Client: The target is anaerobic nitrite reductase HB2, a plant haemoglobin from Mesangiospermae, possibly one domain of it. The binder is an 89-residue minibinder.
Target sequence: MGFTDKQEALVRDSWEFMKQDIPQLSLRFFSLILEIAPVAKNMFSFLKDSDELPENNPKLRAHAVKVFKMTCESAIQLREKGEVVVGETTLKYLGSIHLQKRVADPHFEVVKEALLRTVKEATGNKWKDEMKEAWSEAYDQLASAIKAEMHAEAAA
Starting binder sequence: SNEEFEAMPLETQKAILSIIFYFLLGVLREDIPPENIERIDQAFLKLYDAGNIPAMMEFIKLQIKTVFAKSPEEFARREREMLEWADRQ

The two are predicted to dock like this:
């Protein structure tokens, strides 16, 4: 279960394009997670009396960049090695959105939907079924690697 | 909408809130002592395991207030309030 050469090229080429705008795409990725969970937007609504918007908080922006880059780069490494290696650092950052040790399928589906919407917005007219399938497979393999690591830790 | 969220299966509601909680915990990890991060983590996991959606949402609101503190003094006060709230759960 791996990429075709065409899928690999689609993900790699689109990622190289997207890297030019990582700070904005990272914040968009976080915002899209909140759109899937509209109740979460309400939890931020009390900030309307503040000059501080989520997109202007420097620490939130920095963390969003780390999570988005780690997600995308971990999914892409499959092409170079035929597998994803989920190490302690990778698990630390990706665990922050996949619930440490209590990983469940709904977590991965929410993150996947947000990721695919982010890539769709970033690539515009280049977003076709082939690209969607390529990014879907990349994320699904990453999710499988994370699940396998979490289950191995639980059994130990 | 709130109505759409409340109509979701319980496990989906828990998953959504956990994603938000742990994203914000990652933001806070840079400024909160590791032992306090562990207390926050364990307190949330108890609420998650219990399926206590209202308490999970309240915890997230406290995280947001702490992340958006405008001074180190306000941050420290909000961190203490969040930890004290968590201890009462």
How does the starting design sit?

Consultant: One caution covers everything here: nobody has made or tested any of these binders, and both the structures and the effects on binding are computed. In the model, binder helix 2 carries much of the contact. Its I19 and F23 lie among the target's F30, I33, L60, H63, V67, V110 and V111, with I20 against L34 and A15 against P106 and H107. Binder helix 3 brings L45, Y48 and D49 to the target's R102, and D49 forms a salt bridge with it. Binder D31 does the same with K59. Helix 4 runs past the target's M43 and F46, while F5 in helix 1 meets V39.

Client: V27 is in binder helix 2, against the target's K59, L60 and H63. Could you give me your verdict on V27I: a help, a hindrance, or neither for binding the target?

Consultant: Neither, by the prediction. I27 touches the same three target residues. The likely reason is that isoleucine is only slightly larger than valine and just as greasy, so little changes. V27 stays in the best design so far.

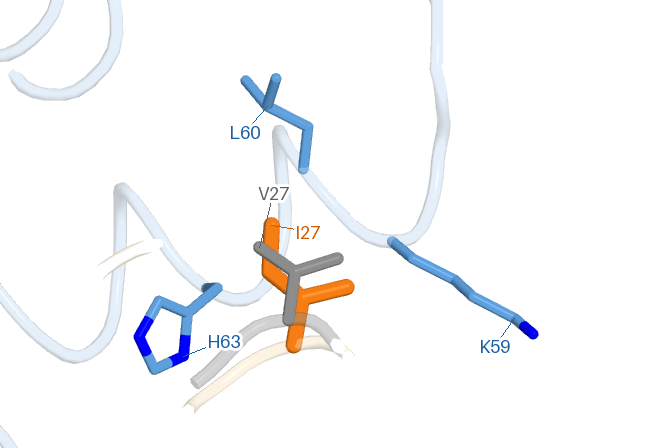
V27I, with the old side chain in gray, the new one in orange and the target's K59, L60 and H63 in blue. Throughout, dashed lines are the polar contacts of just the one model drawn; the text follows the consensus of the predictions, so the two can differ.

Client: F68 is in helix 4 and packs against the target's L47, E52, L53, N57 and L60. Tell me plainly whether F68N helps or harms the binder's binding.

Consultant: It helps, according to the model, and N68 is carried forward. The new side chain keeps only E52 of those contacts. Elsewhere, binder Y22 moves from the target's S96 and L99 to K101, and L45 gains K101 too. Asparagine's polarity may suit a patch that includes E52 and N57, but the contact list, which shrinks here, doesn't really explain the gain.

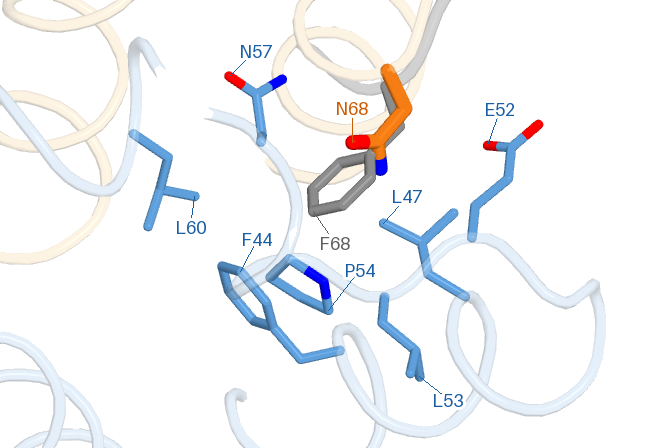
F68N beside the target's L47, E52, L53, N57 and L60.

Client: I19, in helix 2, packs on the target's I33, H107, V110 and V111. Is binding to the target preserved in the I19Y variant?

Consultant: No, the prediction is that it's greatly reduced. Y19 still reaches I33, H107 and V111 but loses V110. Tyrosine is bulkier than isoleucine and carries a polar hydroxyl, which probably fits poorly in such a greasy spot. The best design so far keeps I19.

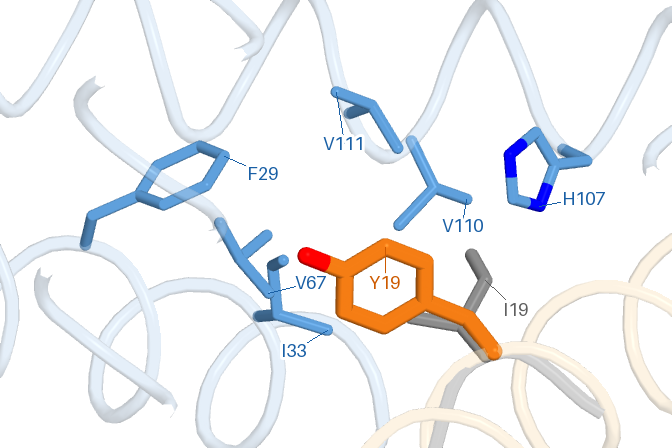
I19Y among the target's I33, H107, V110 and V111.

Client: R29 is also in helix 2, but has no steady contact with the target. Could you advise me whether R29E weakens or strengthens the grip of this binder on the target?

Consultant: Neither; the predicted grip is essentially unchanged. E29 makes no steady contact either. Even a full reversal of charge seems to matter little here, presumably because no target residue is close enough to feel it strongly. R29 stays.

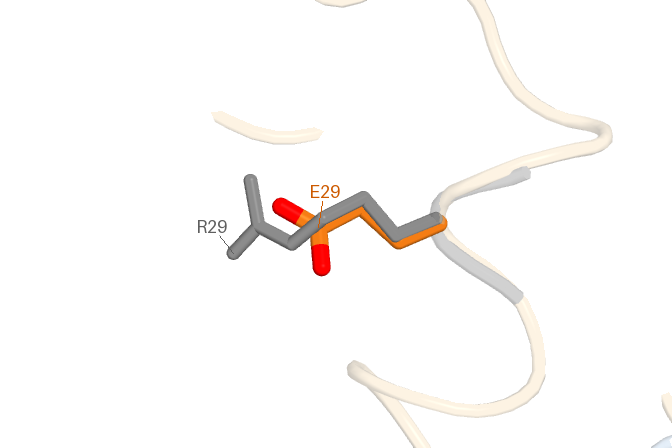
R29E, where no target residue is close enough to be drawn.

Client: L45 in helix 3 packs on the target's K101 and R102. Characterise the effect of L45W on binding to the target.

Consultant: Strongly unfavourable: binding is expected to suffer badly. W45 still packs on K101 and R102, yet its neighbours lose out. Binder Y48 gives up its hydrogen bond to the backbone of the target's R102, and I19 loses V111. Tryptophan's much greater size may be what disturbs them. L45 is kept.

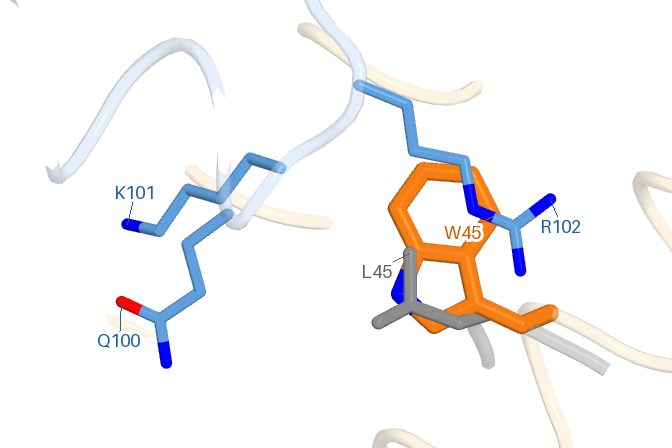
L45W next to the target's K101 and R102.

Client: K65 in helix 4 packs on the target's F46. Claim: the K65L variant and the best design so far bind the target about equally. True or false?

Consultant: True, about equally, as far as the model can tell. L65 still lies against F46, and binder I64 now touches it as well. Leucine gives up the lysine's charge, but no charged partner is listed for K65, so there is probably little to lose. The best design so far retains K65.

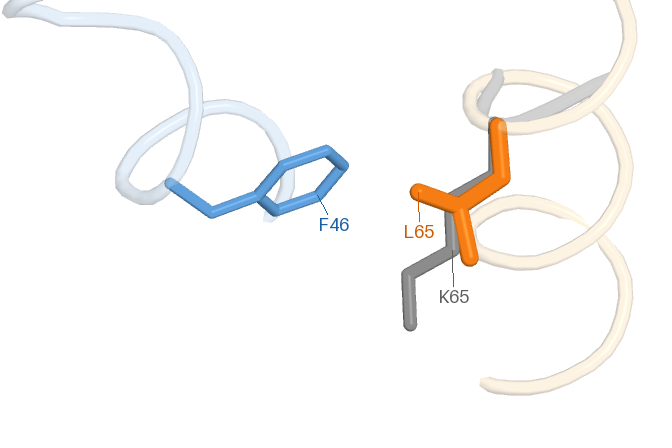
K65L against the target's F46.

Client: F23 in helix 2 packs on the target's F30, L60, H63, A64 and V67, and its backbone hydrogen-bonds to H63. What is your verdict on F23M: a help, a hindrance, or neither?

Consultant: A hindrance, on the predicted ranking. M23 keeps F30, H63 and V67, but its contacts with L60 and A64 go, as does the backbone hydrogen bond to H63. Methionine is greasy too, but it lacks the broad aromatic ring that probably fills this pocket better. F23 remains.

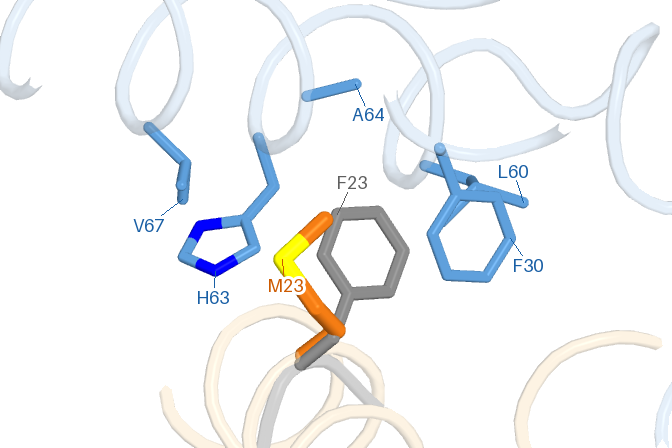
F23M among the target's F30, L60, H63, A64 and V67.

Client: I20 in helix 2 packs on the target's L34. Tell me plainly whether I20P helps or harms the binding.

Consultant: It harms it, and the predicted loss is large. P20 still touches L34, but binder I19 loses V111 and D31 no longer packs on K59. Proline tends to break or kink a helix when placed inside one, which is the likely trouble. I20 stays in place.

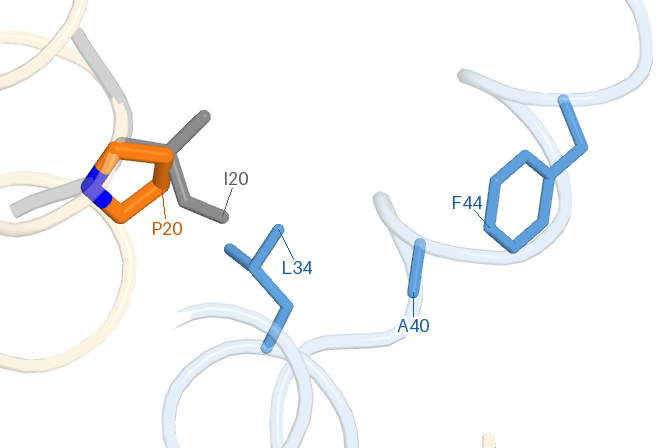
I20P beside the target's L34.

Client: S1, in the loop at the start of the binder, only grazes the target's P38. Is binding preserved in the S1A variant?

Consultant: Yes, essentially preserved in the prediction. A1 makes equally faint contact, now with V39 and N42. Both side chains are small and neither has a firm hold, so the swap probably costs nothing. S1 is kept.

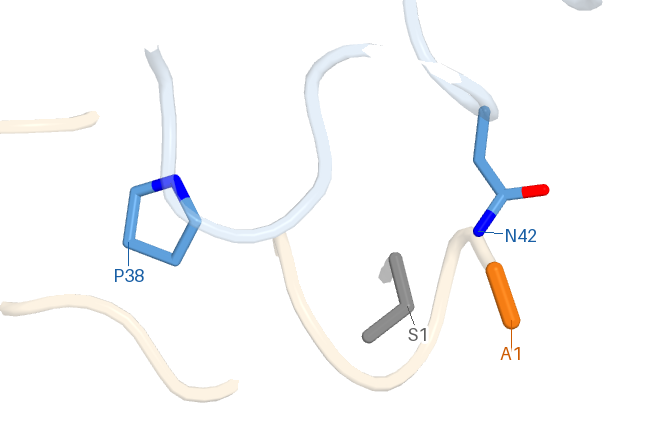
S1A near the target's P38 and N42.

Client: Y22 in helix 2 now packs on the target's K101. Does Y22G weaken or strengthen the binder's grip?

Consultant: It weakens it, and by a wide margin in the model. G22 barely meets the target's L94 and G95, and binder L45 loses K101 as well. New contacts do appear, including a salt bridge from binder E30 to K66, but they don't make up for the change. Glycine has no side chain to replace the tyrosine's ring, and it also tends to loosen a helix. Y22 stays.

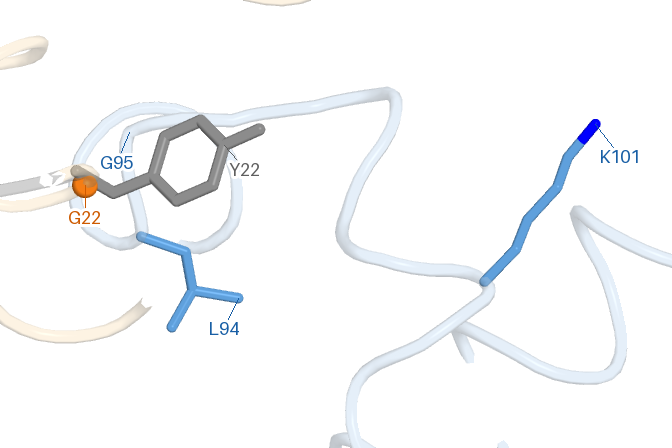
Y22G near the target's L94, G95 and K101.

Client: A15 in helix 2 sits against the target's P106 and H107. Characterise the effect of A15I.

Consultant: Very unfavourable: predicted binding drops sharply, and the whole binder shifts on the target. I15 keeps P106 but loses H107. Binder I16 loses V110, and I19 loses I33 and V111. A new salt bridge between binder K70 and the target's E52 doesn't rescue it. The extra bulk probably has no room where alanine fits. A15 is retained.

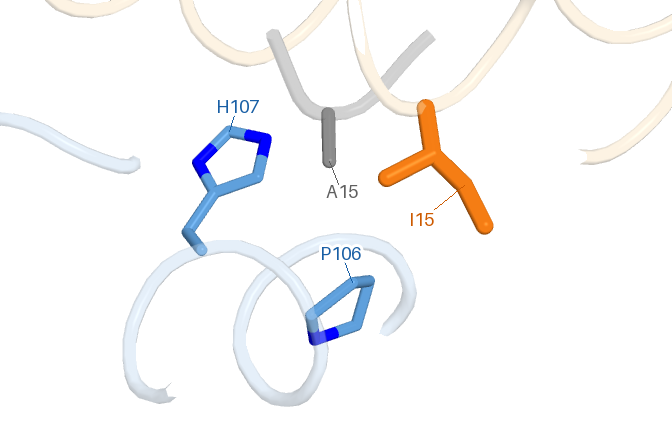
A15I at the target's P106 and H107.

Client: E11, near the start of helix 2, only brushes the target's P106. Claim: the E11P variant and the best design so far bind about equally. True or false?

Consultant: True, the two are predicted to be about equal. P11 brushes P106 just as lightly. Proline is usually tolerated near the beginning of a helix, which may be why it does no harm here. E11 stays.

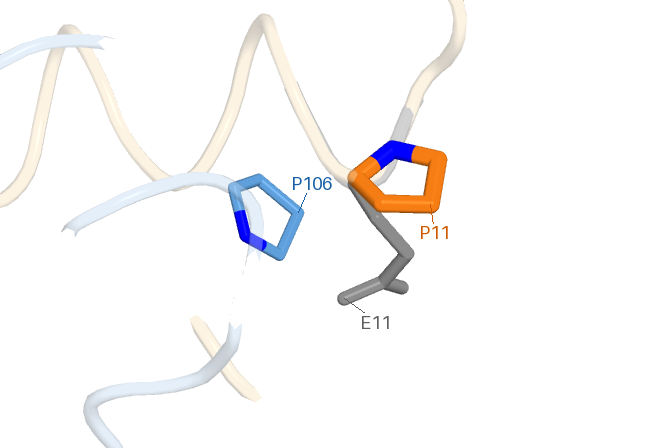
E11P beside the target's P106.

Client: T12, one residue on, also just grazes the target's P106. Is T12Y a help, a hindrance, or neither?

Consultant: A help, by the prediction, so Y12 joins N68 in the best design so far. Its own contacts are still light, with P106 and now V110, while binder Y48 gains packing on H107. The larger aromatic side chain probably offers more surface to this edge, although such slight contacts account for the gain only in part.

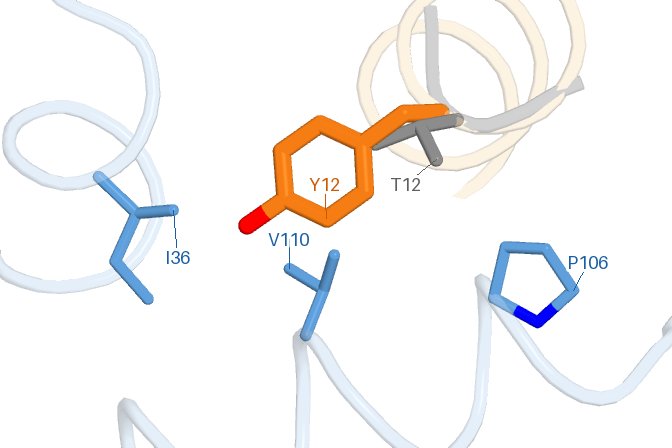
T12Y near the target's P106 and V110.

Client: Y48 in helix 3 packs on the target's R102 and H107 and hydrogen-bonds to the backbone of R102. Tell me plainly whether Y48R helps or harms.

Consultant: It harms binding in the model. R48 hydrogen-bonds to the backbone of K101 instead, but loses the packing on R102 and H107, and binder L45 loses both K101 and R102. Arginine also puts a positive charge close to R102, which is positive itself, so repulsion is a likely cause. Y48 is kept.

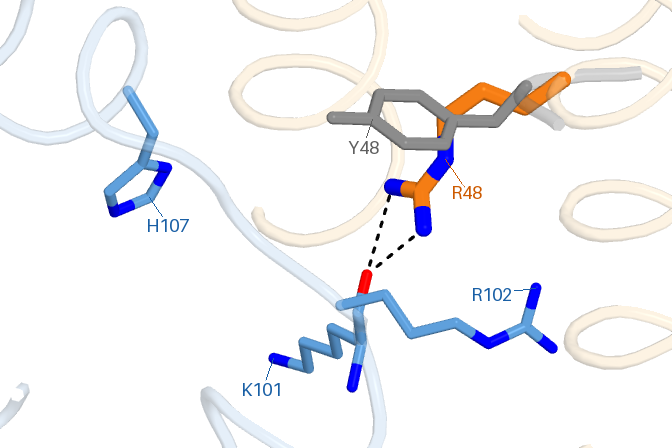
Y48R with the target's K101, R102 and H107.

Client: E4 in helix 1 lightly touches the target's P38. Is binding preserved in the E4D variant?

Consultant: Yes, essentially preserved, on the computed ranking. D4 has no steady contact with the target. Aspartate has the same charge on a shorter side chain, and the touch it gives up was faint to begin with. E4 remains.

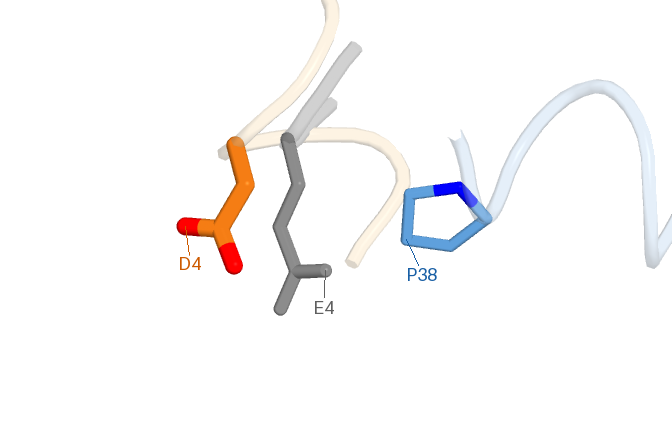
E4D near the target's P38.

Client: F5 in helix 1 packs on the target's A37 and V39. Does F5Y weaken or strengthen the grip?

Consultant: Neither; the grip is predicted to hold about as before. Y5 packs on P38 instead, and binder L17 picks up V39. Tyrosine keeps the aromatic ring, which may be what counts here. F5 stays.

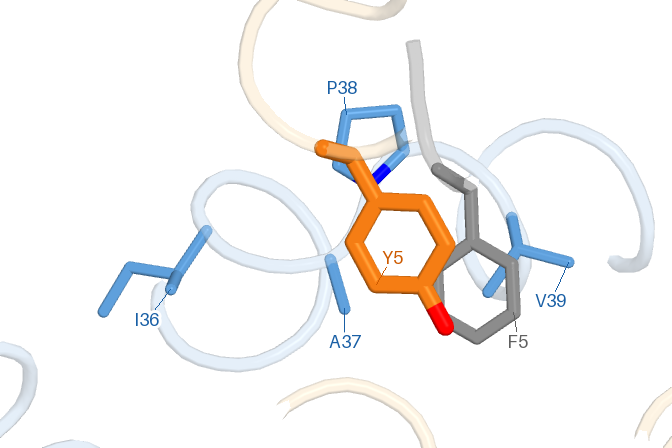
F5Y beside the target's A37, P38 and V39.

Client: K61 in helix 4 only skims the target's M43. Characterise the effect of K61M.

Consultant: Favourable: binding is predicted to improve, and M61 is carried forward with N68 and Y12. M61 packs on the target's N42. Around it, binder N2 gains P38, F5 trades V39 for P38, and the backbone of S1 hydrogen-bonds to that of E35, though I16 loses A37. An uncharged, greasier side chain probably suits the neighbourhood of M43 better than lysine.

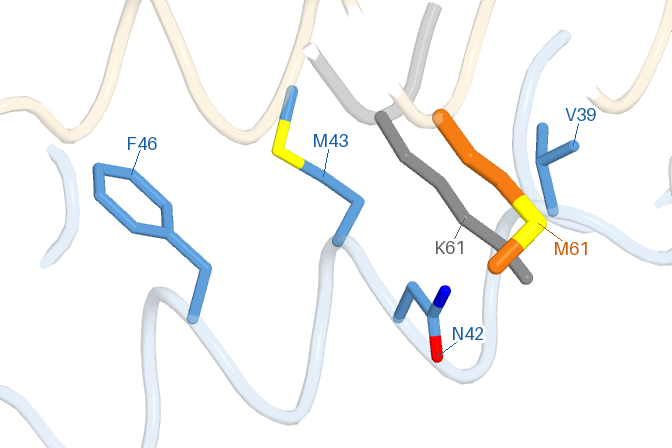
K61M near the target's N42 and M43.

Client: I20 again, still packed on the target's L34. Claim: the I20M variant and the best design so far bind about equally. True or false?

Consultant: False; the variant is predicted to bind worse. M20 actually touches more of the target, adding A40 and M43 to L34. However, the backbone hydrogen bond between binder S1 and E35 disappears, M57 loses P38 and I60 loses V39. Methionine's longer, more flexible side chain may disturb the fit, but the contacts don't settle it. I20 stays.

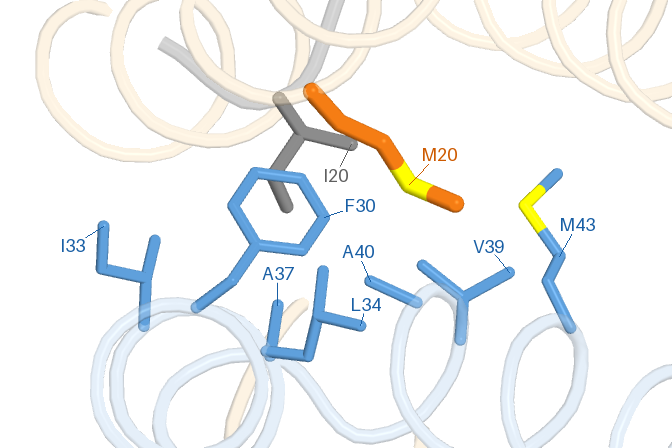
I20M with the target's L34, A40 and M43.

Client: Which design comes out on top, then, and how does it compare with the start?

Consultant: The overall best is the mutant carrying F68N, T12Y and K61M, predicted to bind far better than the starting design. In its final model, Y12 packs on the target's P106 and E109 and hydrogen-bonds to E109, M61 packs on N42, and N68 rests against F46.
Final binder sequence: SNEEFEAMPLEYQKAILSIIFYFLLGVLREDIPPENIERIDQAFLKLYDAGNIPAMMEFIMLQIKTVNAKSPEEFARREREMLEWADRQ

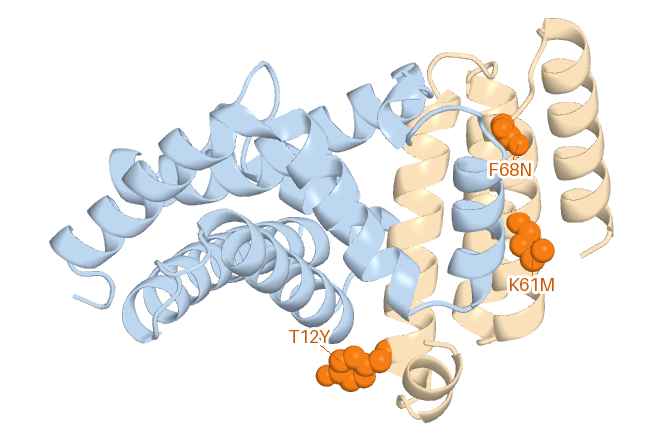
The whole final complex, with the target in pale blue, the binder in pale orange, and the side chains that differ from the start as orange spheres.

Client: What does this target want from a binder?

Consultant: The predictions favor a greasy, closely fitted helix 2. Position 19 wants isoleucine among the target's I33, H107, V110 and V111, not a bulky tyrosine. Position 23 wants phenylalanine's ring in the pocket around F30, L60, H63, A64 and V67. At position 20, against L34, isoleucine is preferred to both proline and methionine. Position 15 should stay small beside P106 and H107, whereas V27 can grow slightly.

Around K101 and R102, the model favors tyrosine at 22 and 48 and leucine at 45. Avoid glycine at 22, tryptophan at 45 and added positive charge at 48. The salt bridges from D49 to R102 and from D31 to K59 look worth keeping, though neither aspartate has been varied.

Towards the edges, a tyrosine at 12, a methionine at 61 and an asparagine at 68 are each predicted to help, the last for reasons the contacts leave unclear. Positions 1, 4, 5, 11, 29 and 65 tolerate the single changes tried, so they offer freedom rather than obvious gains. The broader lesson is that a new side chain can keep its own contacts and still cost binding if its neighbours lose theirs.